The target is a DUF4031 domain-containing protein from Dermabacteraceae, and the sequence used here may be a single domain of it.

Target sequence: MTVYADTPRWPRHGMLWGHLISDTSLSELHAAAERAGLPPRSFDLDHYDWPEPARESLVETGVRFVGDRELTRILLASGLRVKLLDRPTARARRSAEHAAALGLDTVPRDLILGLRGHVDPLPAQPGAFRLTRDRPEGPPRIEAHDAAGRRAAQEMLTHLDALSRARTGRGFVGQVMDGPPR

The site spans helices, strands and loops. It offers nonpolar side chains such as Trp10, Leu75, Leu84 and Pro121, mixed with histidines and charged residues such as Asp44, Arg81, Lys83 and Arg87. The binder is a 73-residue minibinder.

Starting design: KRWRSEDHPDAELTLLSDDRARVLINGELYKGVLRAAGINPQGREVRVFPLWPADADPDKYLPPHVEFTLLPD

The predicted pose of the binder on its target:
């Protein structure tokens, strides 16, 4: 049971980024990421993305550093890899499961209940929106291209808050990406 | 159309279709699939592609994401 990281080498947002995986389970991966102080939103189906400034925390956590090809080989051998062509289906399944847990009848294009992971970025479609709420009753972060998308996001948040309060006594925490039918 | 990546200023994007791309970075050829598109604060189109080397099996590569912004003109 080991957690592995590759060396950060891919620039994004002015930093170099690497990947973090487990050879055993997502539970082991999440525990290691939490110990290292990685944001839960950095989780992406089968790995965490981590920026170079987090290296010291990962070292202190005891992860093993390997090359990027070896990291991918380990992930494949573990059976945890979500292959590129399978990613849309995996996100749809997650969204359906999280909608069911919340009692939401119409499944959005992408939905996460809670803090772990992230939905797909906002598509370039009119009326689409991407909404993030990281704390109960906290300010939402809304991305949209137009007034229709902003209205749809606010209506969705009102609905999600009602469902979440009915089930847990607390407002919605999570992310949603949705838009008009294709 | 011309696209630029701030993170990879040498990258050259060629769109093969609405959702497929070829990207050249420092002489190395990559394939990409569109993951996201949007509009930045300057009103310019943005597209995000996970990229893998053109000669690699995408199932055996954990692709980084590269963001491109549509240039004026």
């Amino acid at each position: 049971m080991t957690v592995y990281a590759d060396t950060p080498r891919w620039p994004r947002h002015g930093m170099l980024w690497g990947h973090l995986i487990s050879d055993t389970s997502l539970s082991e991966l999440h525990a290691a990421a939490e110990r290292a102080g990685l944001p839960p939103r950095s989780f992406d189906l089968d790995h965490y993305d981590w920026p170079e400034p987090a290296r010291e925390s990962l070292v202190e956590t005891g992860v093993r550093f390997v090359g990027d090809r070896e990291l991918t080989r380990i992930l494949l051998a573990s059976g945890l890899r979500v292959k590129l062509l399978d990613r849309p289906t995996a996100r749809a399944r997650r969204s359906a499961e999280h909608a069911a847990a919340l009692g939401l009848d119409t499944v959005p294009r992408d939905l996460i209940l809670g803090l772990r992971g992230h939905v797909d970025p906002l598509p370039a479609q009119p009326g689409a929106f991407r909404l993030t709420r990281d704390r109960p009753e906290g300010p939402p972060r809304i991305e949209a291209h137009d007034a229709a998308g902003r209205r749809a996001a606010q209506e969705m948040l009102t609905h999600l808050d009602a469902l979440s309060r009915a089930r847990t006594g607390r407002g919605f925490v999570g992310q949603v990406m949705d838009g008009p039918p294709r | 159309k011309r696209w630029r990546s701030e993170d990879h200023p040498d990258a050259e994007l060629t769109l093969l279709s609405d959702d497929r791309a070829r990207v050249l970075i420092n002489g190395e050829l990559y394939k990409g699939v569109l993951r996201a598109a949007g509009i930045n604060p300057q009103g310019r189109e943005v597209r995000v592609f996970p990229l893998w080397p053109a000669d690699a099996d995408p199932d055996k590569y954990l692709p980084p994401h590269v963001e491109f912004t549509l240039l004026p003109d």

Every structure and binding outcome described here is computed rather than measured. Each variant is made from the best design so far, called the incumbent, and compared with it.

## Variant 1: Asp7 to Asn

The binder's Asp7, in a loop, rests against target Pro11 and Arg12 and hydrogen-bonds to the backbone of His13. What happens when it becomes Asn?

Prediction: The variant is predicted to bind more weakly, and it has no reliable pose on the target. Asn keeps the size of Asp but drops the charge, so attraction to target Arg12 may matter. Asp7 stays.

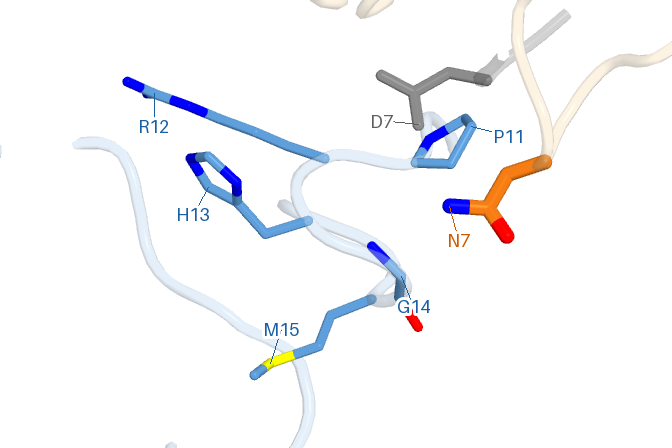
Asp7 to Asn near target Pro11, Arg12 and His13, with the old side chain gray, the new one orange and target residues blue. Throughout, dashed lines are the polar contacts of just the one model drawn; a bond that most other predictions lack is treated as absent in the text.

## Variant 2: Tyr61 to Asp

In another binder loop, Tyr61 hydrogen-bonds through its backbone to target Arg81. How does Asp fare here?

Prediction: Computed affinity decreases, and the binder's placement is uncertain. Asp could make the same backbone bond, so the cost may come from replacing a largely nonpolar ring with a charge. The incumbent stands.

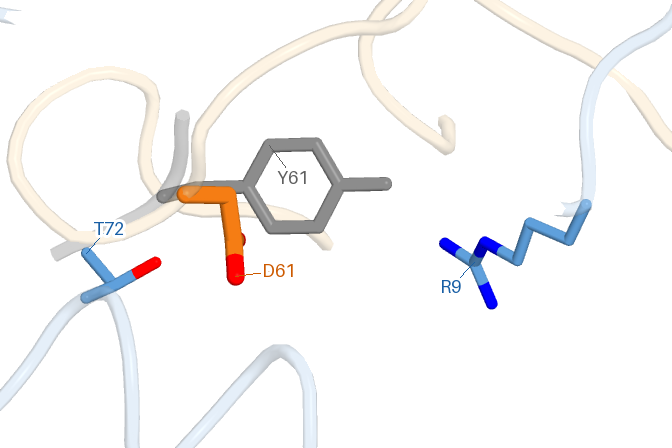
Tyr61 to Asp, with target Arg9 and Thr72.

## Variant 3: Tyr61 to Trp

What if the same Tyr61, with its backbone bond to target Arg81, becomes the larger aromatic Trp?

Prediction: This mutation is expected to reduce affinity and is dropped. No dependable pose emerges. The double ring may be too bulky for this spot, though the contacts do not establish that.

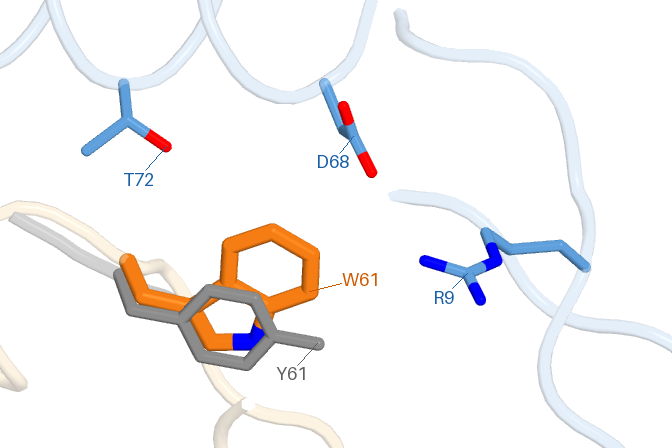
Tyr61 to Trp, with target Arg9, Asp68 and Thr72.

## Variant 4: Leu62 to Met

The binder's next loop residue, Leu62, lies against target His19 and His47. What does Met do in its place?

Prediction: The variant is much less likely to bind, by the model, and cannot be placed with confidence. Flexible Met may hold this design's loop less firmly than branched Leu, but the contacts do not explain so large an effect. Leu62 stays.

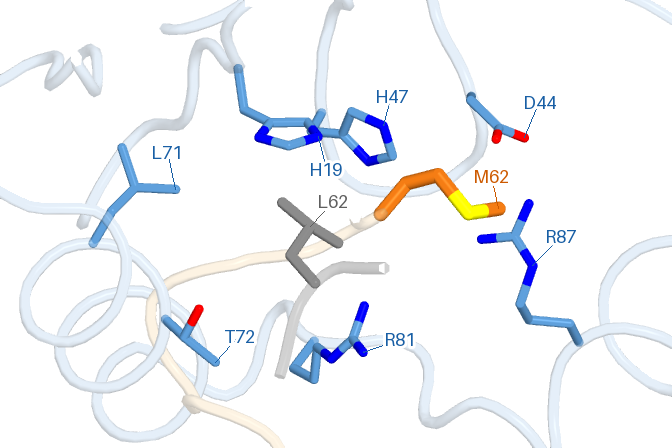
Leu62 to Met, laid onto the incumbent's pose near target His19, His47 and Thr72.

## Variant 5: Ala37 to Lys and Tyr61 to Leu

Ala37, in the binder's third strand, shares a backbone hydrogen bond with target Ala124, while Tyr61 has its backbone bond to Arg81. What follows when they become Lys and Leu, respectively?

Prediction: The pair is predicted to stabilize the complex, and this variant becomes the incumbent. Lys37 leans on target Leu122 and hydrogen-bonds to its backbone, while Leu61 keeps the bond to Arg81. Binder Pro58 gains contact with target Arg81 and Leu84, and binder Leu34 replaces Ala36 against Pro121, although binder Arg35 loses its salt bridge to Asp120. The strand and loop may sit better, but neither mutation can be credited alone.

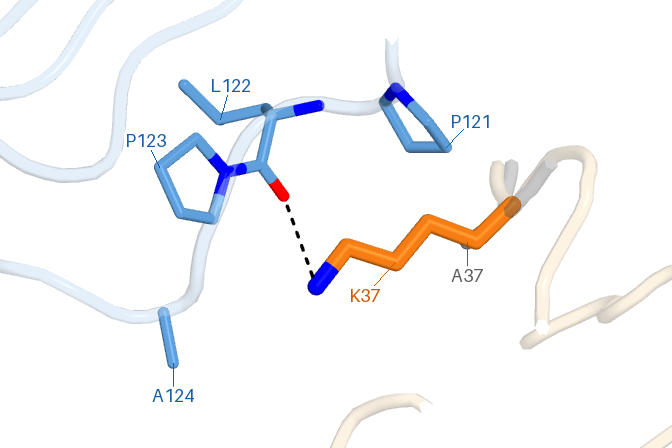
Ala37 to Lys, with the old binder laid onto the new pose near target Pro121, Leu122 and Ala124.

## Variant 6: Pro63 to Phe

The backbone of binder loop residue Pro63 hydrogen-bonds to target His19. How does the complex respond to Phe here?

Prediction: The mutation is predicted to destabilize the complex and is not kept. Phe63 finds no lasting contact with the target, and binder His8 comes away from target Trp10. Proline's rigid ring probably helps present the backbone to His19.

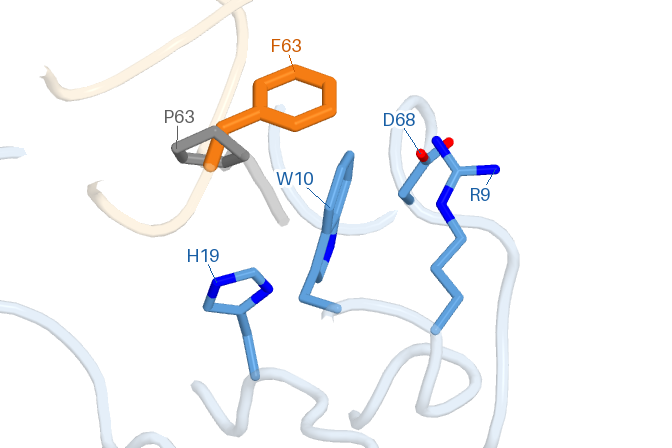
Pro63 to Phe, with target Arg9, Trp10, His19 and Asp68.

## Variant 7: Leu62 to Asp

In the incumbent, Leu62 nestles among target His19, His47, Leu75 and Arg81, and its backbone hydrogen-bonds to Thr72. What is the effect of Asp?

Prediction: Modelled affinity decreases sharply, and no trustworthy pose remains. Asp is shorter and costly to remove from water, so it probably cannot replace the nonpolar packing of Leu. The incumbent is unchanged.

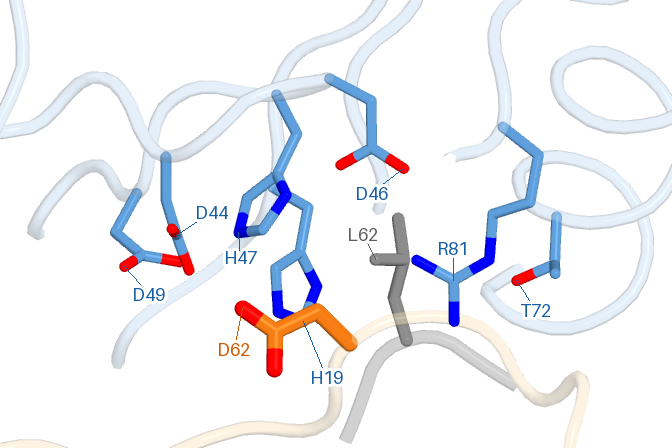
Leu62 to Asp, laid onto the incumbent's pose near target His19, Asp46, His47 and Arg81.

## Variant 8: Ala36 to Leu

Ala36, in the binder's third strand, only grazes target Pro121. What comes of the larger Leu?

Prediction: The variant is predicted to bind far more weakly, with no settled position on the target. A light contact need not mean spare room, and Leu may crowd the strand away from the target loop. Ala36 stays.

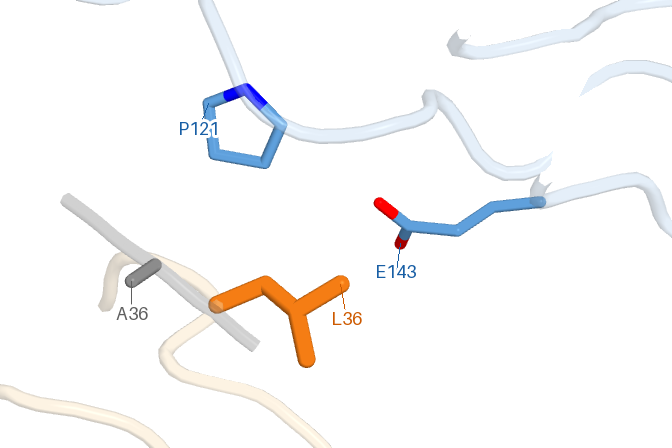
Ala36 to Leu, laid onto the incumbent's pose near target Pro121 and Glu143.

## Variant 9: Leu62 to Glu

Glu reaches farther than Asp. How does it fare in place of binder Leu62, among target His19, His47, Leu75 and Arg81?

Prediction: The variant is less likely to bind than the incumbent, by the model, and is set aside. The pose shifts, and Glu62 leaves the old partners to form a salt bridge with target Arg87. Binder Asp7 gains contacts with target His13 and Gly14, while binder His8 loses Trp10. The new salt bridge apparently does not repay the lost packing.

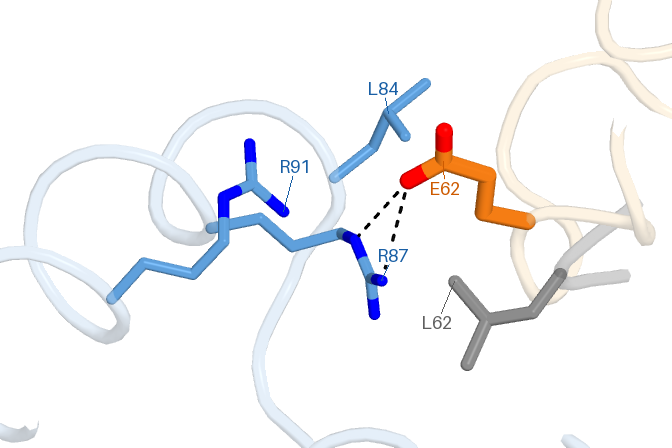
Leu62 to Glu, with the old binder laid onto the new pose near target Leu84, Arg87 and Arg91.

## Variant 10: Asp59 to Asn

Binder loop residue Asp59 touches target Lys83, hydrogen-bonds to the backbone of Leu84, and bonds through its own backbone to Arg81. What happens with Asn?

Prediction: The mutation is expected to reduce affinity greatly, and the pose becomes unreliable. A carboxylate can both accept a backbone hydrogen bond and attract Lys83, a combination that neutral Asn probably cannot match. Asp59 is retained.

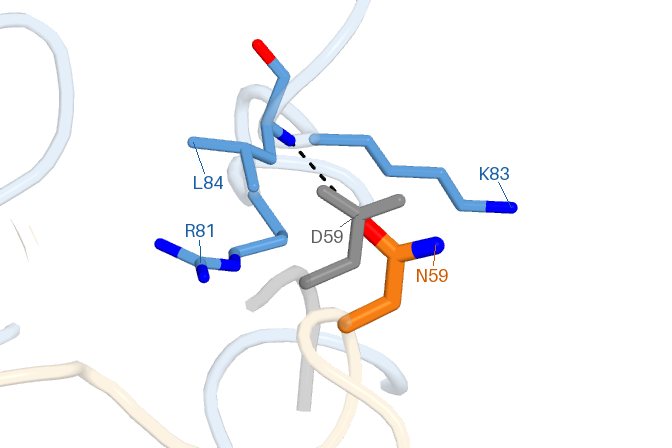
Asp59 to Asn, with target Arg81, Lys83 and Leu84.

## Variant 11: Ile25 to Thr and Ala36 to Ile

Ile25, in the binder's second strand, presses on target Trp10, and binder Ala36 brushes Pro121. What if they become Thr and Ile, respectively?

Prediction: Together they are predicted to destabilize the complex severely, leaving no clear pose, and neither is kept. Thr may cover Trp10 less well, and Ile may crowd position 36 as Leu seemed to. Their effects cannot be separated.

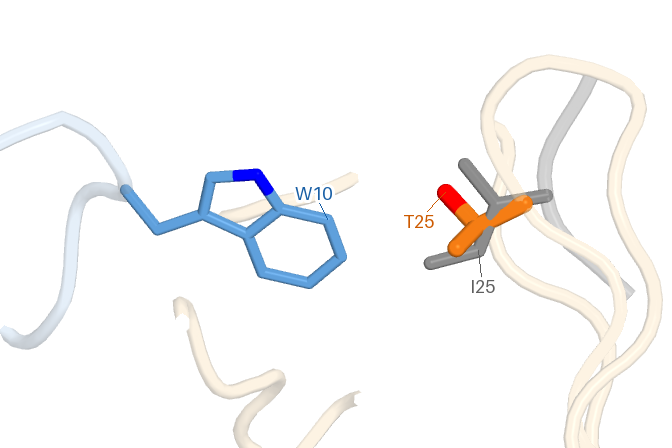
Ile25 to Thr, laid onto the incumbent's pose beside target Trp10.

## Variant 12: Asp59 to Gln

Binder Asp59 still meets target Arg81, Lys83 and Leu84. What does the longer amide Gln do here?

Prediction: By the model, this variant is far less likely to bind, and its placement is unresolved. Both amides fare poorly, which suggests that the negative charge matters, perhaps along with the short reach of Asp. The incumbent stands.

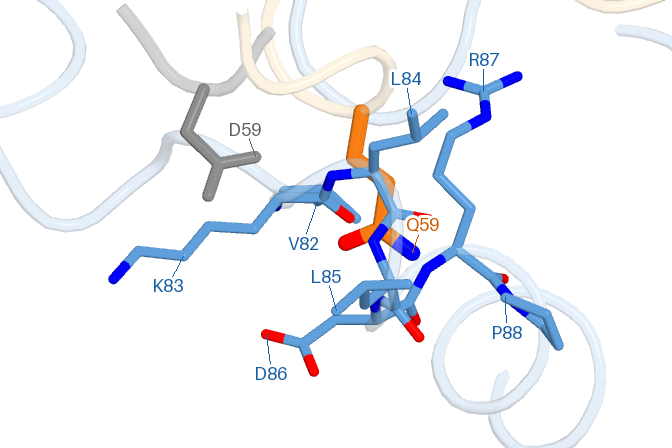
Asp59 to Gln, laid onto the incumbent's pose near target Lys83, Leu84 and Arg87.

## Variant 13: Pro64 to Glu

Pro64, in the binder's fifth strand, sits against target Trp10. How does a change to Glu turn out?

Prediction: Computed affinity increases greatly, making this the new incumbent. Glu64 still lies against Trp10. The backbone of binder His65 now hydrogen-bonds to Trp10, and binder His8 bonds to the backbone of target Pro11. Meanwhile, binder Val66 leaves Trp10 and Lys37 loses its bond to Leu122. Glu64 forms no salt bridge with the target, so the gain may come from freeing the strand of proline's constraint.

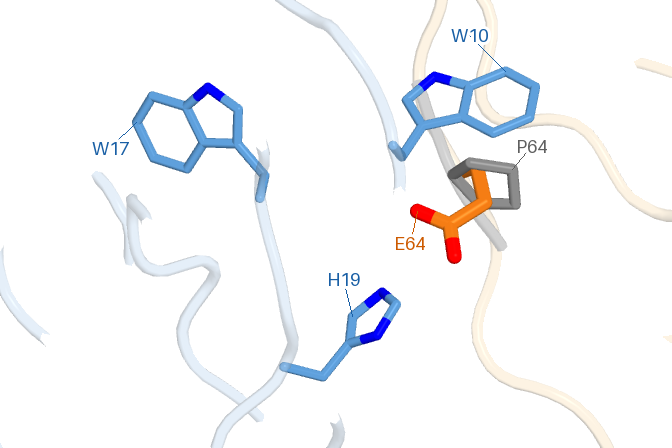
Pro64 to Glu, with target Trp10, Trp17 and His19.

## Variant 14: Leu62 to Met

With Glu64 in place, binder Leu62 contacts target His19, His47 and Leu75, and its backbone bonds to Thr72. What does Met do in this setting?

Prediction: Modelled affinity is about the same, so the incumbent keeps Leu. Met62 preserves those contacts and also rests on Thr72, while binder Pro58, Asp59 and Pro63 each give up an interaction. The same mutation is very costly in variant 4, which suggests that the design with Glu64 better absorbs a disturbance in this loop.

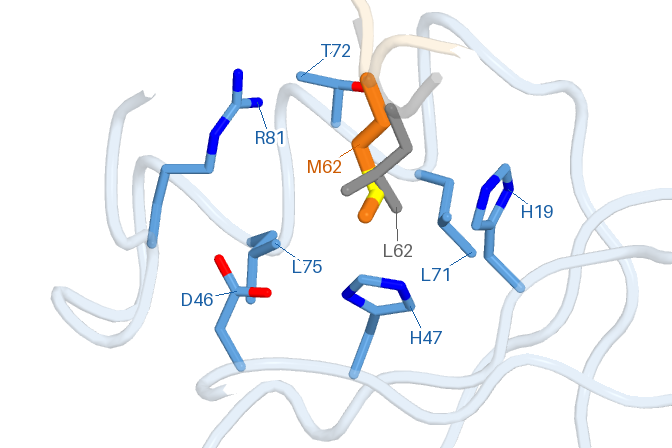
Leu62 to Met, with target His19, His47, Thr72 and Leu75.

## Variant 15: Pro50 to Tyr

Pro50, in the binder's fourth strand, has no consistent contact with the target. What happens when it becomes Tyr?

Prediction: The variant is predicted to bind much more tightly and takes over as incumbent. Tyr50 hydrogen-bonds to target Asp44 and Arg87 and lies against Arg87. Its ring probably spans a gap that Pro could not, bringing a hydroxyl to polar partners. Binder Arg35 also leaves the like charges of target Arg87 and Arg91, though it now approaches Arg12.

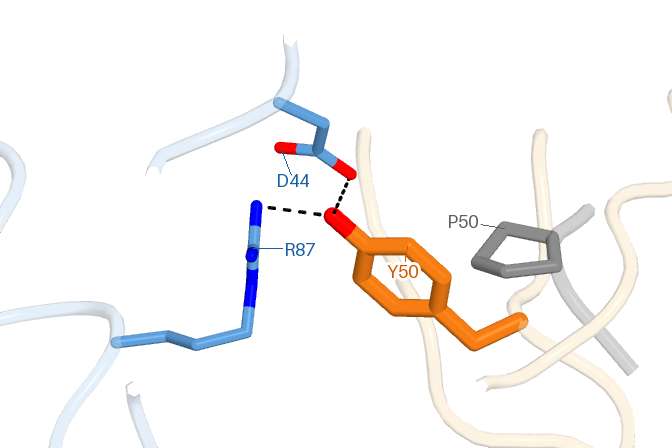
Pro50 to Tyr, with target Asp44 and Arg87.

## Variant 16: Asp7 to Leu

Binder Asp7 now touches target Arg12 and hydrogen-bonds to the backbone of His13. How does nonpolar Leu fare?

Prediction: The mutation is expected to reduce affinity substantially and is dropped. Leu7 rests against Arg12 and His13, but the hydrogen bond is gone. Taken with the Asn result, this suggests that the position favors a negatively charged hydrogen-bond acceptor.

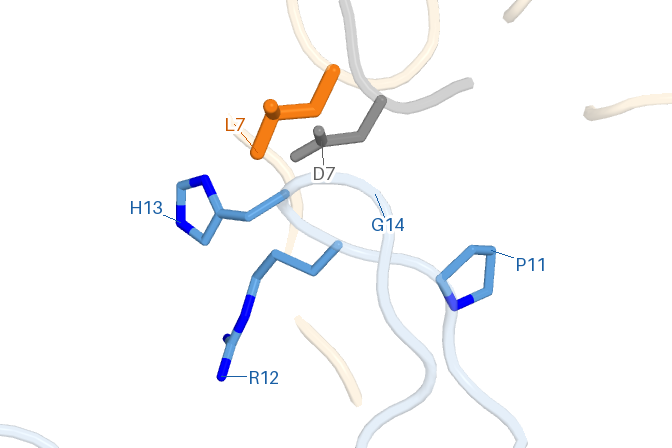
Asp7 to Leu, with target Pro11, Arg12, His13 and Gly14.

## What this target wants

The best design is variant 15, which carries Ala37 to Lys, Pro50 to Tyr, Tyr61 to Leu and Pro64 to Glu. It is predicted to bind far more tightly than the starting design, and its interface is modelled with confidence.

Final design: KRWRSEDHPDAELTLLSDDRARVLINGELYKGVLRAKGINPQGREVRVFYLWPADADPDKLLPEHVEFTLLPD

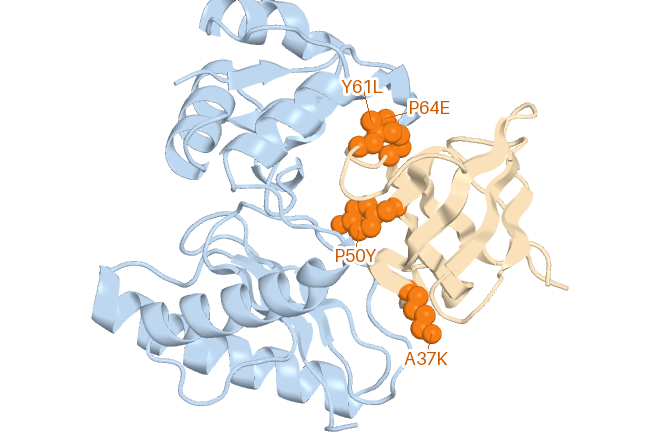
The final complex, with the target pale blue, the binder pale orange and side chains that differ from the start as orange spheres.

The predictions favor a binder that surrounds target Trp10, here with His8, Ile25, Tyr30, Leu51 and Glu64. They prefer Glu to Pro at binder position 64, possibly for backbone freedom, and Tyr at 50 to reach target Asp44 and Arg87. They also favor nonpolar Leu at 62 against target His19, His47 and Leu75, with Asp at 7 and 59, each bonding to target backbone beside a positive residue. Lys37 and Leu61 are supported only as a pair.

The predictions argue against neutralizing either aspartate, enlarging Ala36, replacing Pro63 with Phe, or placing Asp or Trp at 61 or an acid at 62. Met at 62 is tolerated only in the later design, so a mutation's predicted effect needs rechecking when its neighbors change.